# Reading an antibody interface, mutation by mutation

The starting design was an antibody Fv that sat across helices and loops of a DUF3168 domain-containing protein from Actinomycetes.

Target sequence: MPVLAAWPPAARIVGAVVDDVGTVVGETGTDLLVLLQGGQRVIRVRRIGGTDDRVTDIARIDVRVYAVDLSNAEVGSESVRQCLLSGPVATAHGVLDRAETEVGPQEVPSPDPENYRVVSATYRVSVRRR

Starting design: VH: QVQLQESGPGLVKPSETLSLTCTVSGFSISNHNLHWVRQAPGKGLEWLGVIYIFEKTYYNTPFTSRLTISVDTSKNQFSLKLSSVTAADTAVYYCARDKTLYFDHWGQGTLVTVSS VL: EIVLTQSPDFQSVTPKEKVTITCRASQSVGRYLHWYQQKPDQSPKLLIKHISELQSGIPSRFSGSGSGTDFTLTINSLEAEDAATYYCQQLNKGSWTFGQGTKLEIK

The predicted pose of the binder on its target:
Amino acid sequence: MPVLAAWPPAARIVGAVVDDVGTVVGETGTDLLVLLQGGQRVIRVRRIGGTDDRVTDIARIDVRVYAVDLSNAEVGSESVRQCLLSGPVATAHGVLDRAETEVGPQEVPSPDPENYRVVSATYRVSVRRR
Amino acid sequence: QVQLQESGPGLVKPSETLSLTCTVSGFSISNHNLHWVRQAPGKGLEWLGVIYIFEKTYYNTPFTSRLTISVDTSKNQFSLKLSSVTAADTAVYYCARDKTLYFDHWGQGTLVTVSS
Amino acid sequence: EIVLTQSPDFQSVTPKEKVTITCRASQSVGRYLHWYQQKPDQSPKLLIKHISELQSGIPSRFSGSGSGTDFTLTINSLEAEDAATYYCQQLNKGSWTFGQGTKLEIK
């Protein structure tokens, strides 16, 4: 076995775990306002770093929750946090073994603060090879 | 697994208020938009209204004066009240959940007949 | 208000034939155009979301296409169980509307 199998994509696993809290998107530009005006929270999940010990991928994941008002975004971000901390969780993309909060939910600048607000949190997420 | 189920009286007298409850399971009711849709016998689907997360409601224009949608998160239920009913309100009533602006799960539907 | 007009209203079809149902919007609706199947005495079931994305568990004989104002549902080899009424549905700026429906019956 000269090459180890890739880890499952941590960001997609996180997206599947938090899918109940809002609409998880890969891009926010073209549909963001339509989704928000349609009563959705929008969730963006991005890997922003991480490390490994050859067995476990230890990803740093930024999770941003978008909503038409701050209270809704804050509730959504806390719901995301509790979903992730309640693991482990099996998903179609792999298993979330463990998550820890690295930076708790906090408001970040919105590119369009008249129309929506953004709450961000950072997690350390552990994923093993299938 | 996601489930929605309508309940309520199957017969309502004209001029009275039609009242239905949808009980949900398998998801957090406070994270999703919840809709009522109806279908008169032999007719197509008619959207009635939605309760968005945080209890903001929007109603189809013909129903704005008669329709109230509300939620009880402690019971995993949301409700429809339609006042001043007539025979034209006889229909199967469905509750439905939207996901990314489409209805991914529907209740079984309940027939409500408006008759003297 | 956006009106969705389906064609035909009714079609009697033979198994294994290709069936095409159209949905025309009174104005452009973007990607939030979806298709539902409703069998007799059952609740509607989502078939296709976002014009062309097949919902999980739906047979691959179903497909969707279109853009702008003109959209199509195709059943590529009709089976007897596909006898049902089909609805298109859209959302634009909070306006949730259905087409009037297309009923398919087996000859």

Antibody residues carry the prefix H: (heavy) or L: (light) and are numbered sequentially along each chain; target residues have no prefix. All structures and outcomes here are a model's predictions, plausible but untested by experiment.

The first heavy-chain loop gathered around D20, while the second lay against G38, G39, R41 and N72. The third stretched from D19 and T23 to V34, L35 and Q40. The light chain met the helix bearing D31, V34 and L35. Each round mutated the best design so far, called the working design, and was judged against it.

## Round 1: H:K99N

H:K99, in the third heavy loop, formed a salt bridge with D19 and hydrogen-bonded to its backbone. With asparagine there, the modelled interface deteriorated sharply, and the antibody could not be placed reliably. A short, neutral amide probably could not replace lysine's reach and charge beside this acidic residue.

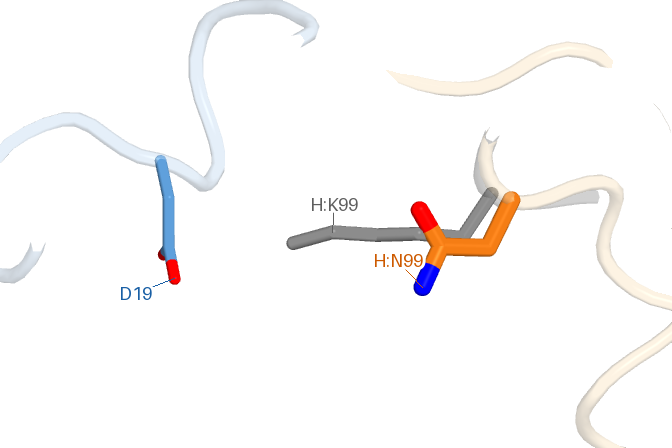
H:K99N near D19, with the old side chain in gray, the new one in orange and the target in blue. In every panel, a dashed line is a polar contact in that particular model; the text counts only contacts that most of the models share.

## Round 2: H:F54T

H:F54, in the second heavy loop, rested against N72. Threonine improved the modelled interface and entered the working design. It only grazed V68, D69 and N72, so new contacts did not explain the gain. A small polar residue may have suited this largely polar patch better than an aromatic ring.

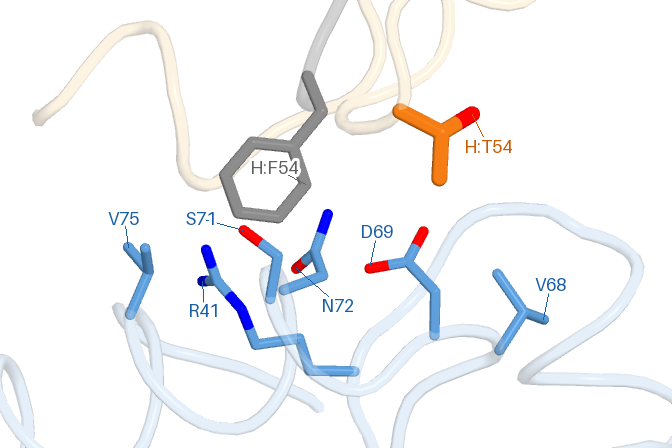
H:F54T with target residues including V68, D69 and N72.

## Round 3: H:T100S and L:R31K

H:T100 lay against T23 and hydrogen-bonded to it, while L:R31, in the first light loop, formed a salt bridge with D31. The modelled interface improved with these two conservative mutations, and both were carried forward.

H:S100 kept the T23 contacts and added a hydrogen bond from its backbone to Q40, whereas L:K31 only brushed D31 in this model. Losing a methyl group may have let the heavy loop settle, though this round alone could not apportion credit.

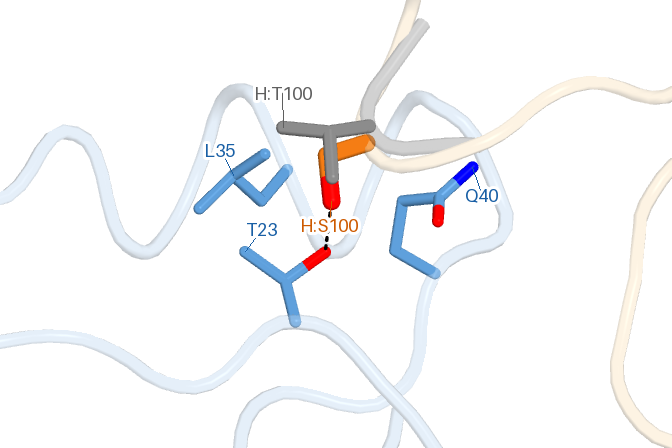
H:T100S beside T23, L35 and Q40.

## Round 4: H:S100T

H:S100, bonded to T23 and Q40, went back to threonine while L:K31 stayed. The modelled interface deteriorated greatly, so serine remained. Threonine made the same contacts, which left the cause unclear, but the comparison showed that serine mattered in this design. The extra methyl group may have crowded the loop.

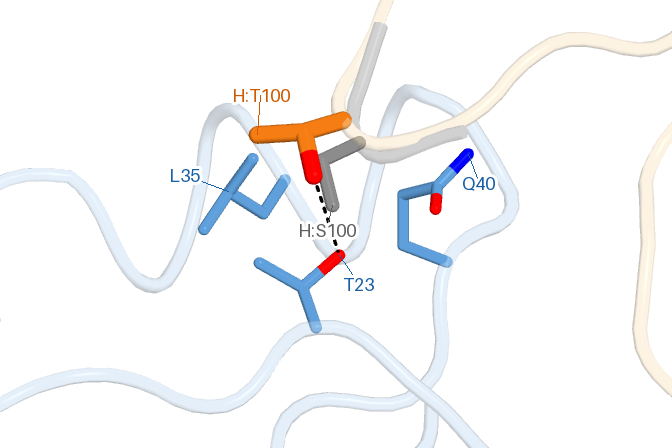
H:S100T beside T23, L35 and Q40.

## Round 5: H:S30F and L:L91Y

H:S30 only skimmed R41, and L:L91, in the third light loop, had no consistent partner on the target. Placing aromatic residues at both sites improved the modelled interface, and the pair joined the working design.

H:F30 hydrogen-bonded to R41 through its own backbone. L:Y91 lay against V34 and G38 and hydrogen-bonded to the G38 backbone, although H:S100 lost its packing with T23 and H:L101 with V34. Tyrosine plausibly helped by reaching the backbone that glycine leaves exposed, but neither mutation was tried alone.

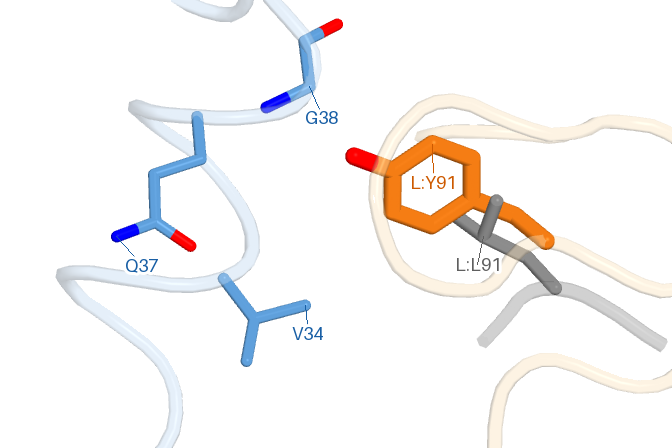
L:L91Y with V34, Q37 and G38.

## Round 6: H:R97I and L:Y32R

In the working design, H:R97 formed a salt bridge with D20. L:Y32 hydrogen-bonded to D31 and covered D31, V34 and L35. Replacing both made the modelled interface deteriorate severely.

The antibody adopted a different pose, with H:I97 making no lasting contact and L:R32 lying against V68. Removing a charge pair and an aromatic contact together probably cost it the anchors that set its orientation.

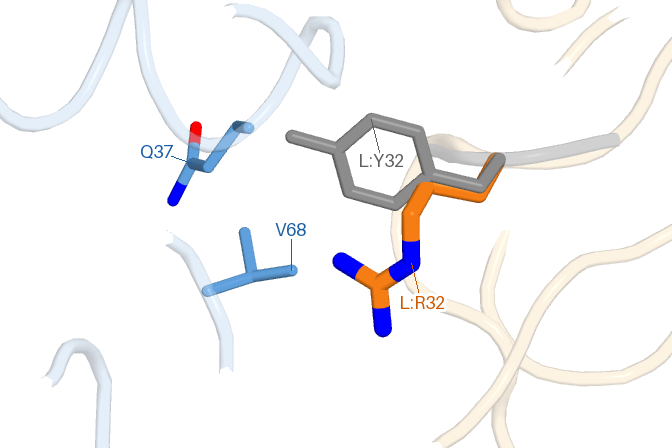
L:Y32R near Q37 and V68, with the old binder overlaid on the new pose.

## Round 7: H:L101Q

H:L101 nestled among L35, G38 and Q40. When it became glutamine, the modelled interface deteriorated. H:Q101 made only glancing contact with that patch, and L:Y91 lost its packing against V34. A polar amide was probably a poor substitute for leucine on this partly hydrophobic surface.

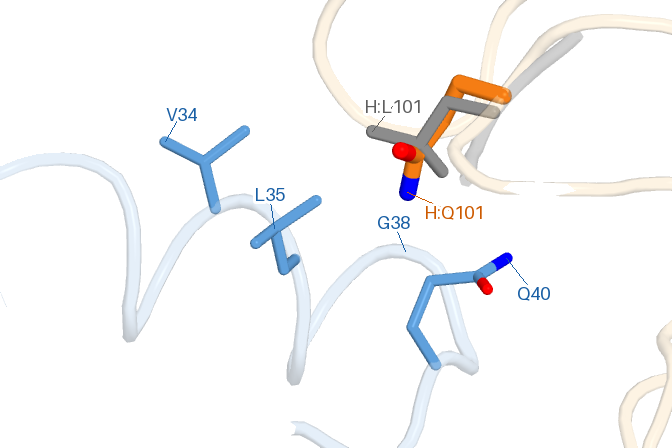
H:L101Q among V34, L35, G38 and Q40.

## Round 8: H:S100H and L:Y32M

H:S100 bonded to T23 and Q40, while L:Y32 spanned D31, V34 and L35. A large deterioration of the modelled interface followed their replacement.

H:H100 leaned on T23 without serine's hydrogen bonds, and L:M32 scarcely reached V34. H:H32 and H:K99 also lost their bonds to the target backbone. Histidine may have displaced its loop, and methionine lacked a hydroxyl for D31; either could have contributed.

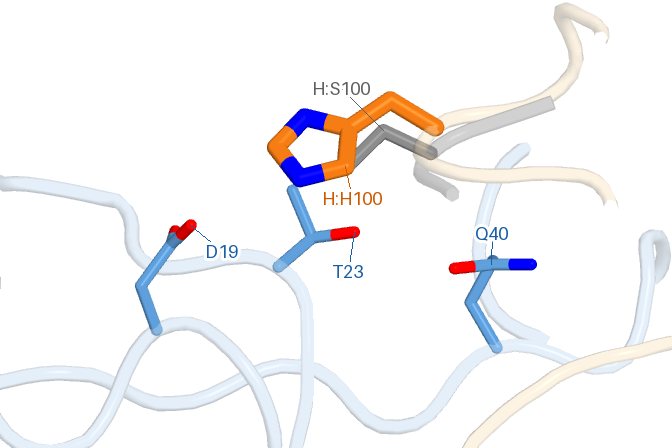
H:S100H with D19, T23 and Q40.

## Round 9: H:R97E and H:S100R

This round reversed the charge of H:R97, the partner of D20, and put arginine where H:S100 met T23 and Q40. The modelled interface deteriorated steeply.

H:R100 gained a salt bridge with D19, but H:E97 disengaged, and hydrogen bonds to the backbones of D20, G22 and Q37 disappeared. Fresh contacts from H:I53 and H:K99 did not compensate. Repulsion near D20 and crowding near T23 were both plausible causes.

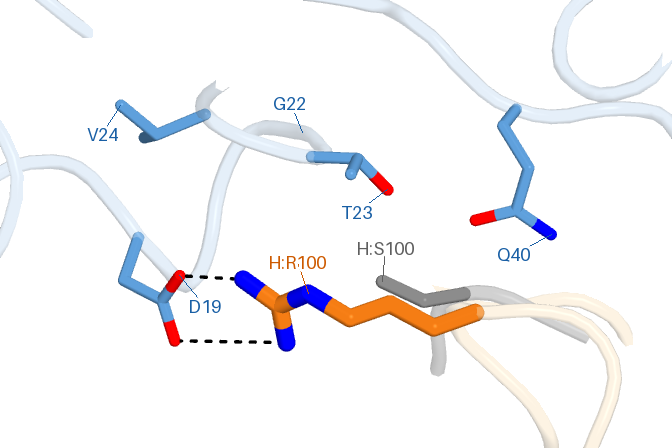
H:S100R with target residues including D19, T23 and Q40.

## Round 10: H:F30Q and H:I53W

The backbone of H:F30 bonded to R41, and H:I53 sat against R41 and N72. With glutamine and tryptophan in their places, the modelled interface deteriorated greatly.

H:Q30 kept the backbone bond and added a hydrogen bond to S79. H:W53 touched and hydrogen-bonded to N72 but no longer lay against R41. Despite the added bonds, the bulky ring may have fitted poorly where isoleucine had been.

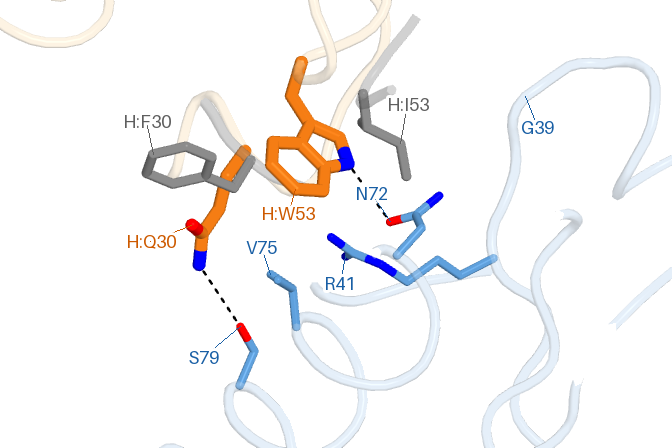
H:I53W and H:F30Q with G39, R41, N72, V75 and S79.

## Round 11: H:S28N and H:T54K

H:S28 had only faint contact with D20 in the working design, and H:T54 rested on N72. The modelled interface deteriorated drastically when both were mutated. No dependable pose emerged, so there were no contacts to explain the result or single out either mutation.

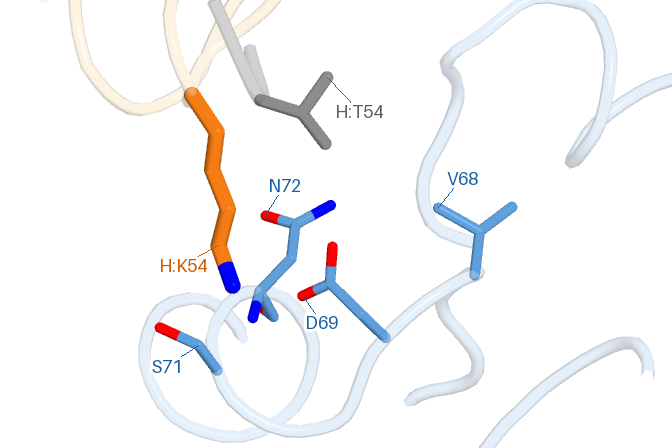
H:T54K near V68, D69, S71 and N72, with the variant overlaid on the earlier design's pose.

## Round 12: H:Y52Q and H:K99Y

H:Y52 covered G38 and G39 and hydrogen-bonded to the Q37 backbone. H:K99 paired with the charge of D19 and bonded to the backbones of D19 and G22. Here the modelled interface deteriorated sharply.

The antibody shifted, leaving H:Q52 without a stable partner and H:Y99 against G29. Contacts from H:S100 to T23 and H:L101 to Q40 also vanished. Given round 1, losing lysine may have been enough, though both mutations removed interactions.

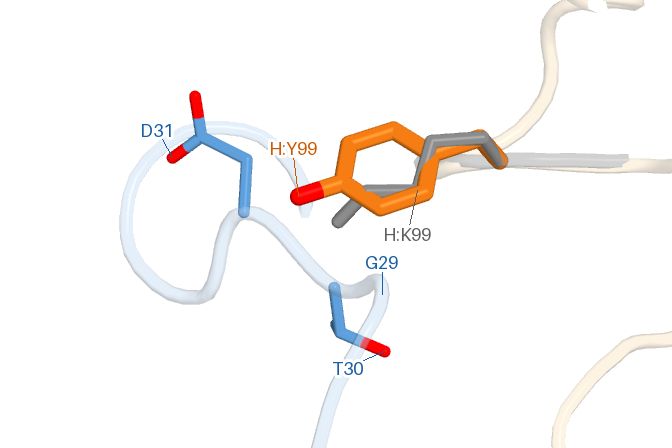
H:K99Y near G29, T30 and D31, with the old binder overlaid on the new pose.

## Round 13: H:Y52Q and H:L101I

H:Y52, lying along Q37 to G39, again became glutamine, while H:L101, against L35, G38 and Q40, became isoleucine. The modelled interface deteriorated.

H:Q52 retained only G39, H:I101 traded G38 for V34, and L:Y32 lost L35. A flat ring probably covered the glycines better than a flexible amide, and isoleucine's different branching may have disturbed its neighbours.

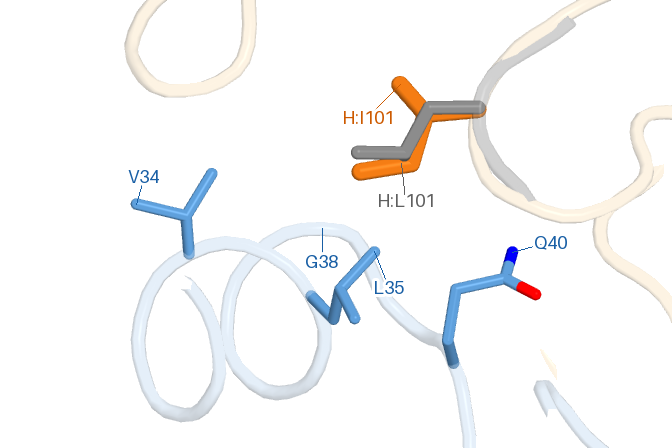
H:L101I among V34, L35, G38 and Q40.

## Round 14: H:H32Y and L:Y91Q

H:H32 hydrogen-bonded to both the side chain and backbone of D20, while L:Y91 engaged V34 and G38. Together, the mutations caused the modelled interface to deteriorate.

H:Y32 held the D20 side chain, but the backbone bond passed to H:N31, and H:R97 lost its salt bridge. L:Q91 hardly reached G38. The cost could have come from rearrangement around D20, the missing light-chain ring, or both.

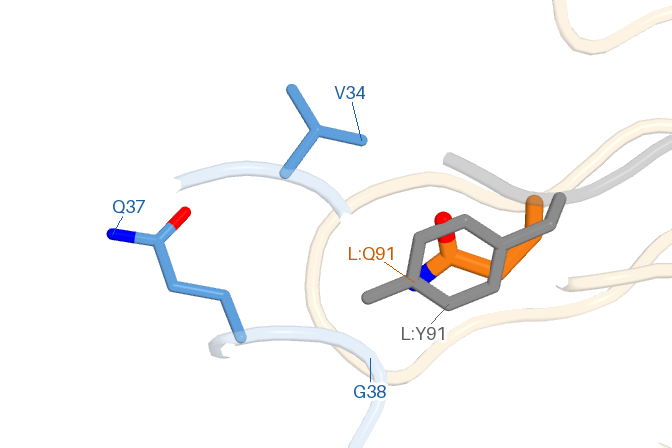
L:Y91Q with V34, Q37 and G38.

## Round 15: H:F30Q

H:F30, whose backbone bonded to R41, now became glutamine with no accompanying mutation. The modelled interface was essentially unchanged, and the working design kept phenylalanine.

The bond survived, as expected for one made by the backbone. This tolerance pointed to H:I53W as the main problem in round 10 and suggested, less directly, that L:L91Y drove the gain in round 5.

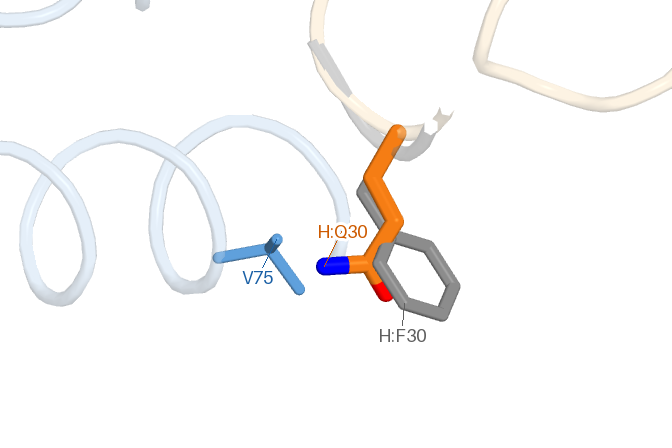
H:F30Q near V75.

## Round 16: H:S100I

Isoleucine replaced H:S100, the partner of T23 and Q40, and the modelled interface deteriorated. H:I100 touched T23 and kept the backbone bond to Q40, but had no hydroxyl to offer T23. H:K99 lost its bonds to the D19 and G22 backbones, and L:Y91 lost V34. As with the other replacements here, extra bulk seemed the likeliest problem, although the penalty did not simply follow size.

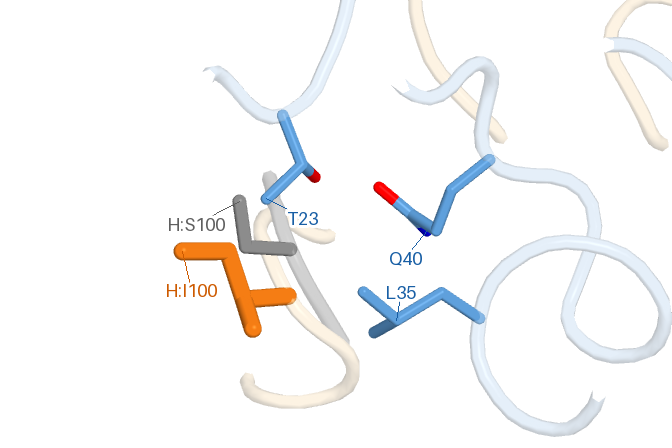
H:S100I beside T23, L35 and Q40.

## Round 17: H:L101F and L:K31A

H:L101 contacted L35, G38 and Q40, and in the working design L:K31 formed a salt bridge with D31. With phenylalanine and alanine substituted, the modelled interface deteriorated.

H:F101 kept leucine's contacts and added V34, but L:Y91 lost its packing against V34 and G38, and H:Y52 its bond to Q37. L:A31 made no lasting contact. The larger ring may have crowded its neighbours, an effect that could not be separated from the lost salt bridge.

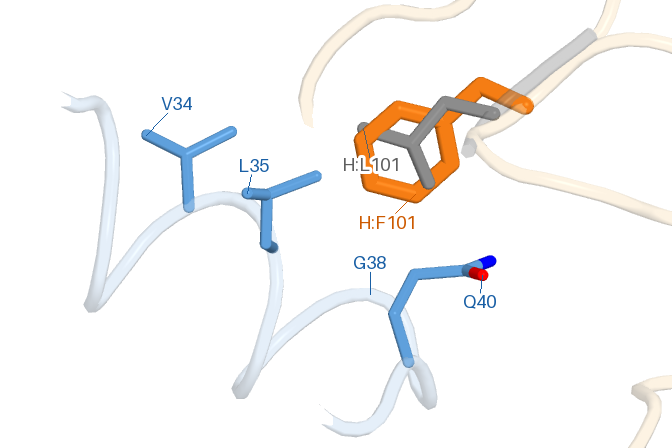
H:L101F among V34, L35, G38 and Q40.

## The final design and what this target wants

The best design was the one from round 5, carrying H:S30F, H:F54T, H:T100S, L:R31K and L:L91Y. Its modelled interface was greatly improved over the start and was predicted with confidence.

Final design: VH: QVQLQESGPGLVKPSETLSLTCTVSGFSIFNHNLHWVRQAPGKGLEWLGVIYITEKTYYNTPFTSRLTISVDTSKNQFSLKLSSVTAADTAVYYCARDKSLYFDHWGQGTLVTVSS VL: EIVLTQSPDFQSVTPKEKVTITCRASQSVGKYLHWYQQKPDQSPKLLIKHISELQSGIPSRFSGSGSGTDFTLTINSLEAEDAATYYCQQYNKGSWTFGQGTKLEIK

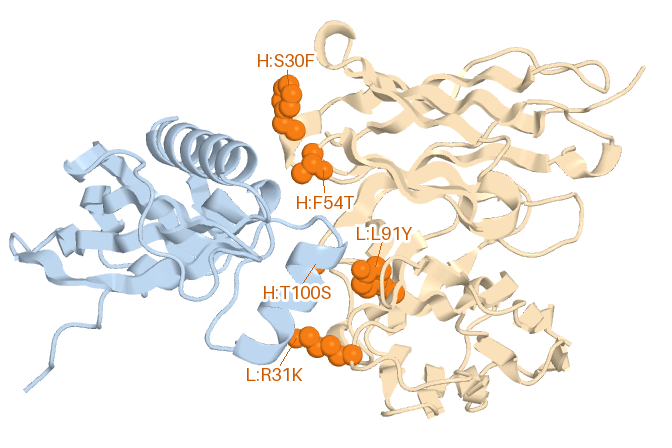
The final complex, with the target in pale blue, the binder in pale orange and side chains that differ from the start as orange spheres.

The predictions favored positive partners for the target's acidic residues: H:K99 for D19, H:R97 for D20 and L:K31 for D31. The evidence was clearest for H:K99, the only one whose charge was removed in isolation. Polar side chains completed this network, with H:H32 bonding to D20, H:N31 to R41 and S79, H:N33 to G38, and H:D98 to Q40.

From V34 to G39, the models favored leucine at H:101 and tyrosines at H:52, L:32 and L:91. Each tyrosine combined a broad ring with a hydrogen bond, although all were changed only alongside other mutations. Modest size fared best elsewhere, with serine at H:100, threonine at H:54 and isoleucine at H:53, while H:30 accepted either phenylalanine or glutamine.

The predictions argued against anything larger than serine at H:100, a polar residue at H:101, tryptophan at H:53, and removing the charge pairs. An added hydrogen bond or salt bridge did not ensure better predicted binding when existing contacts were lost along the way.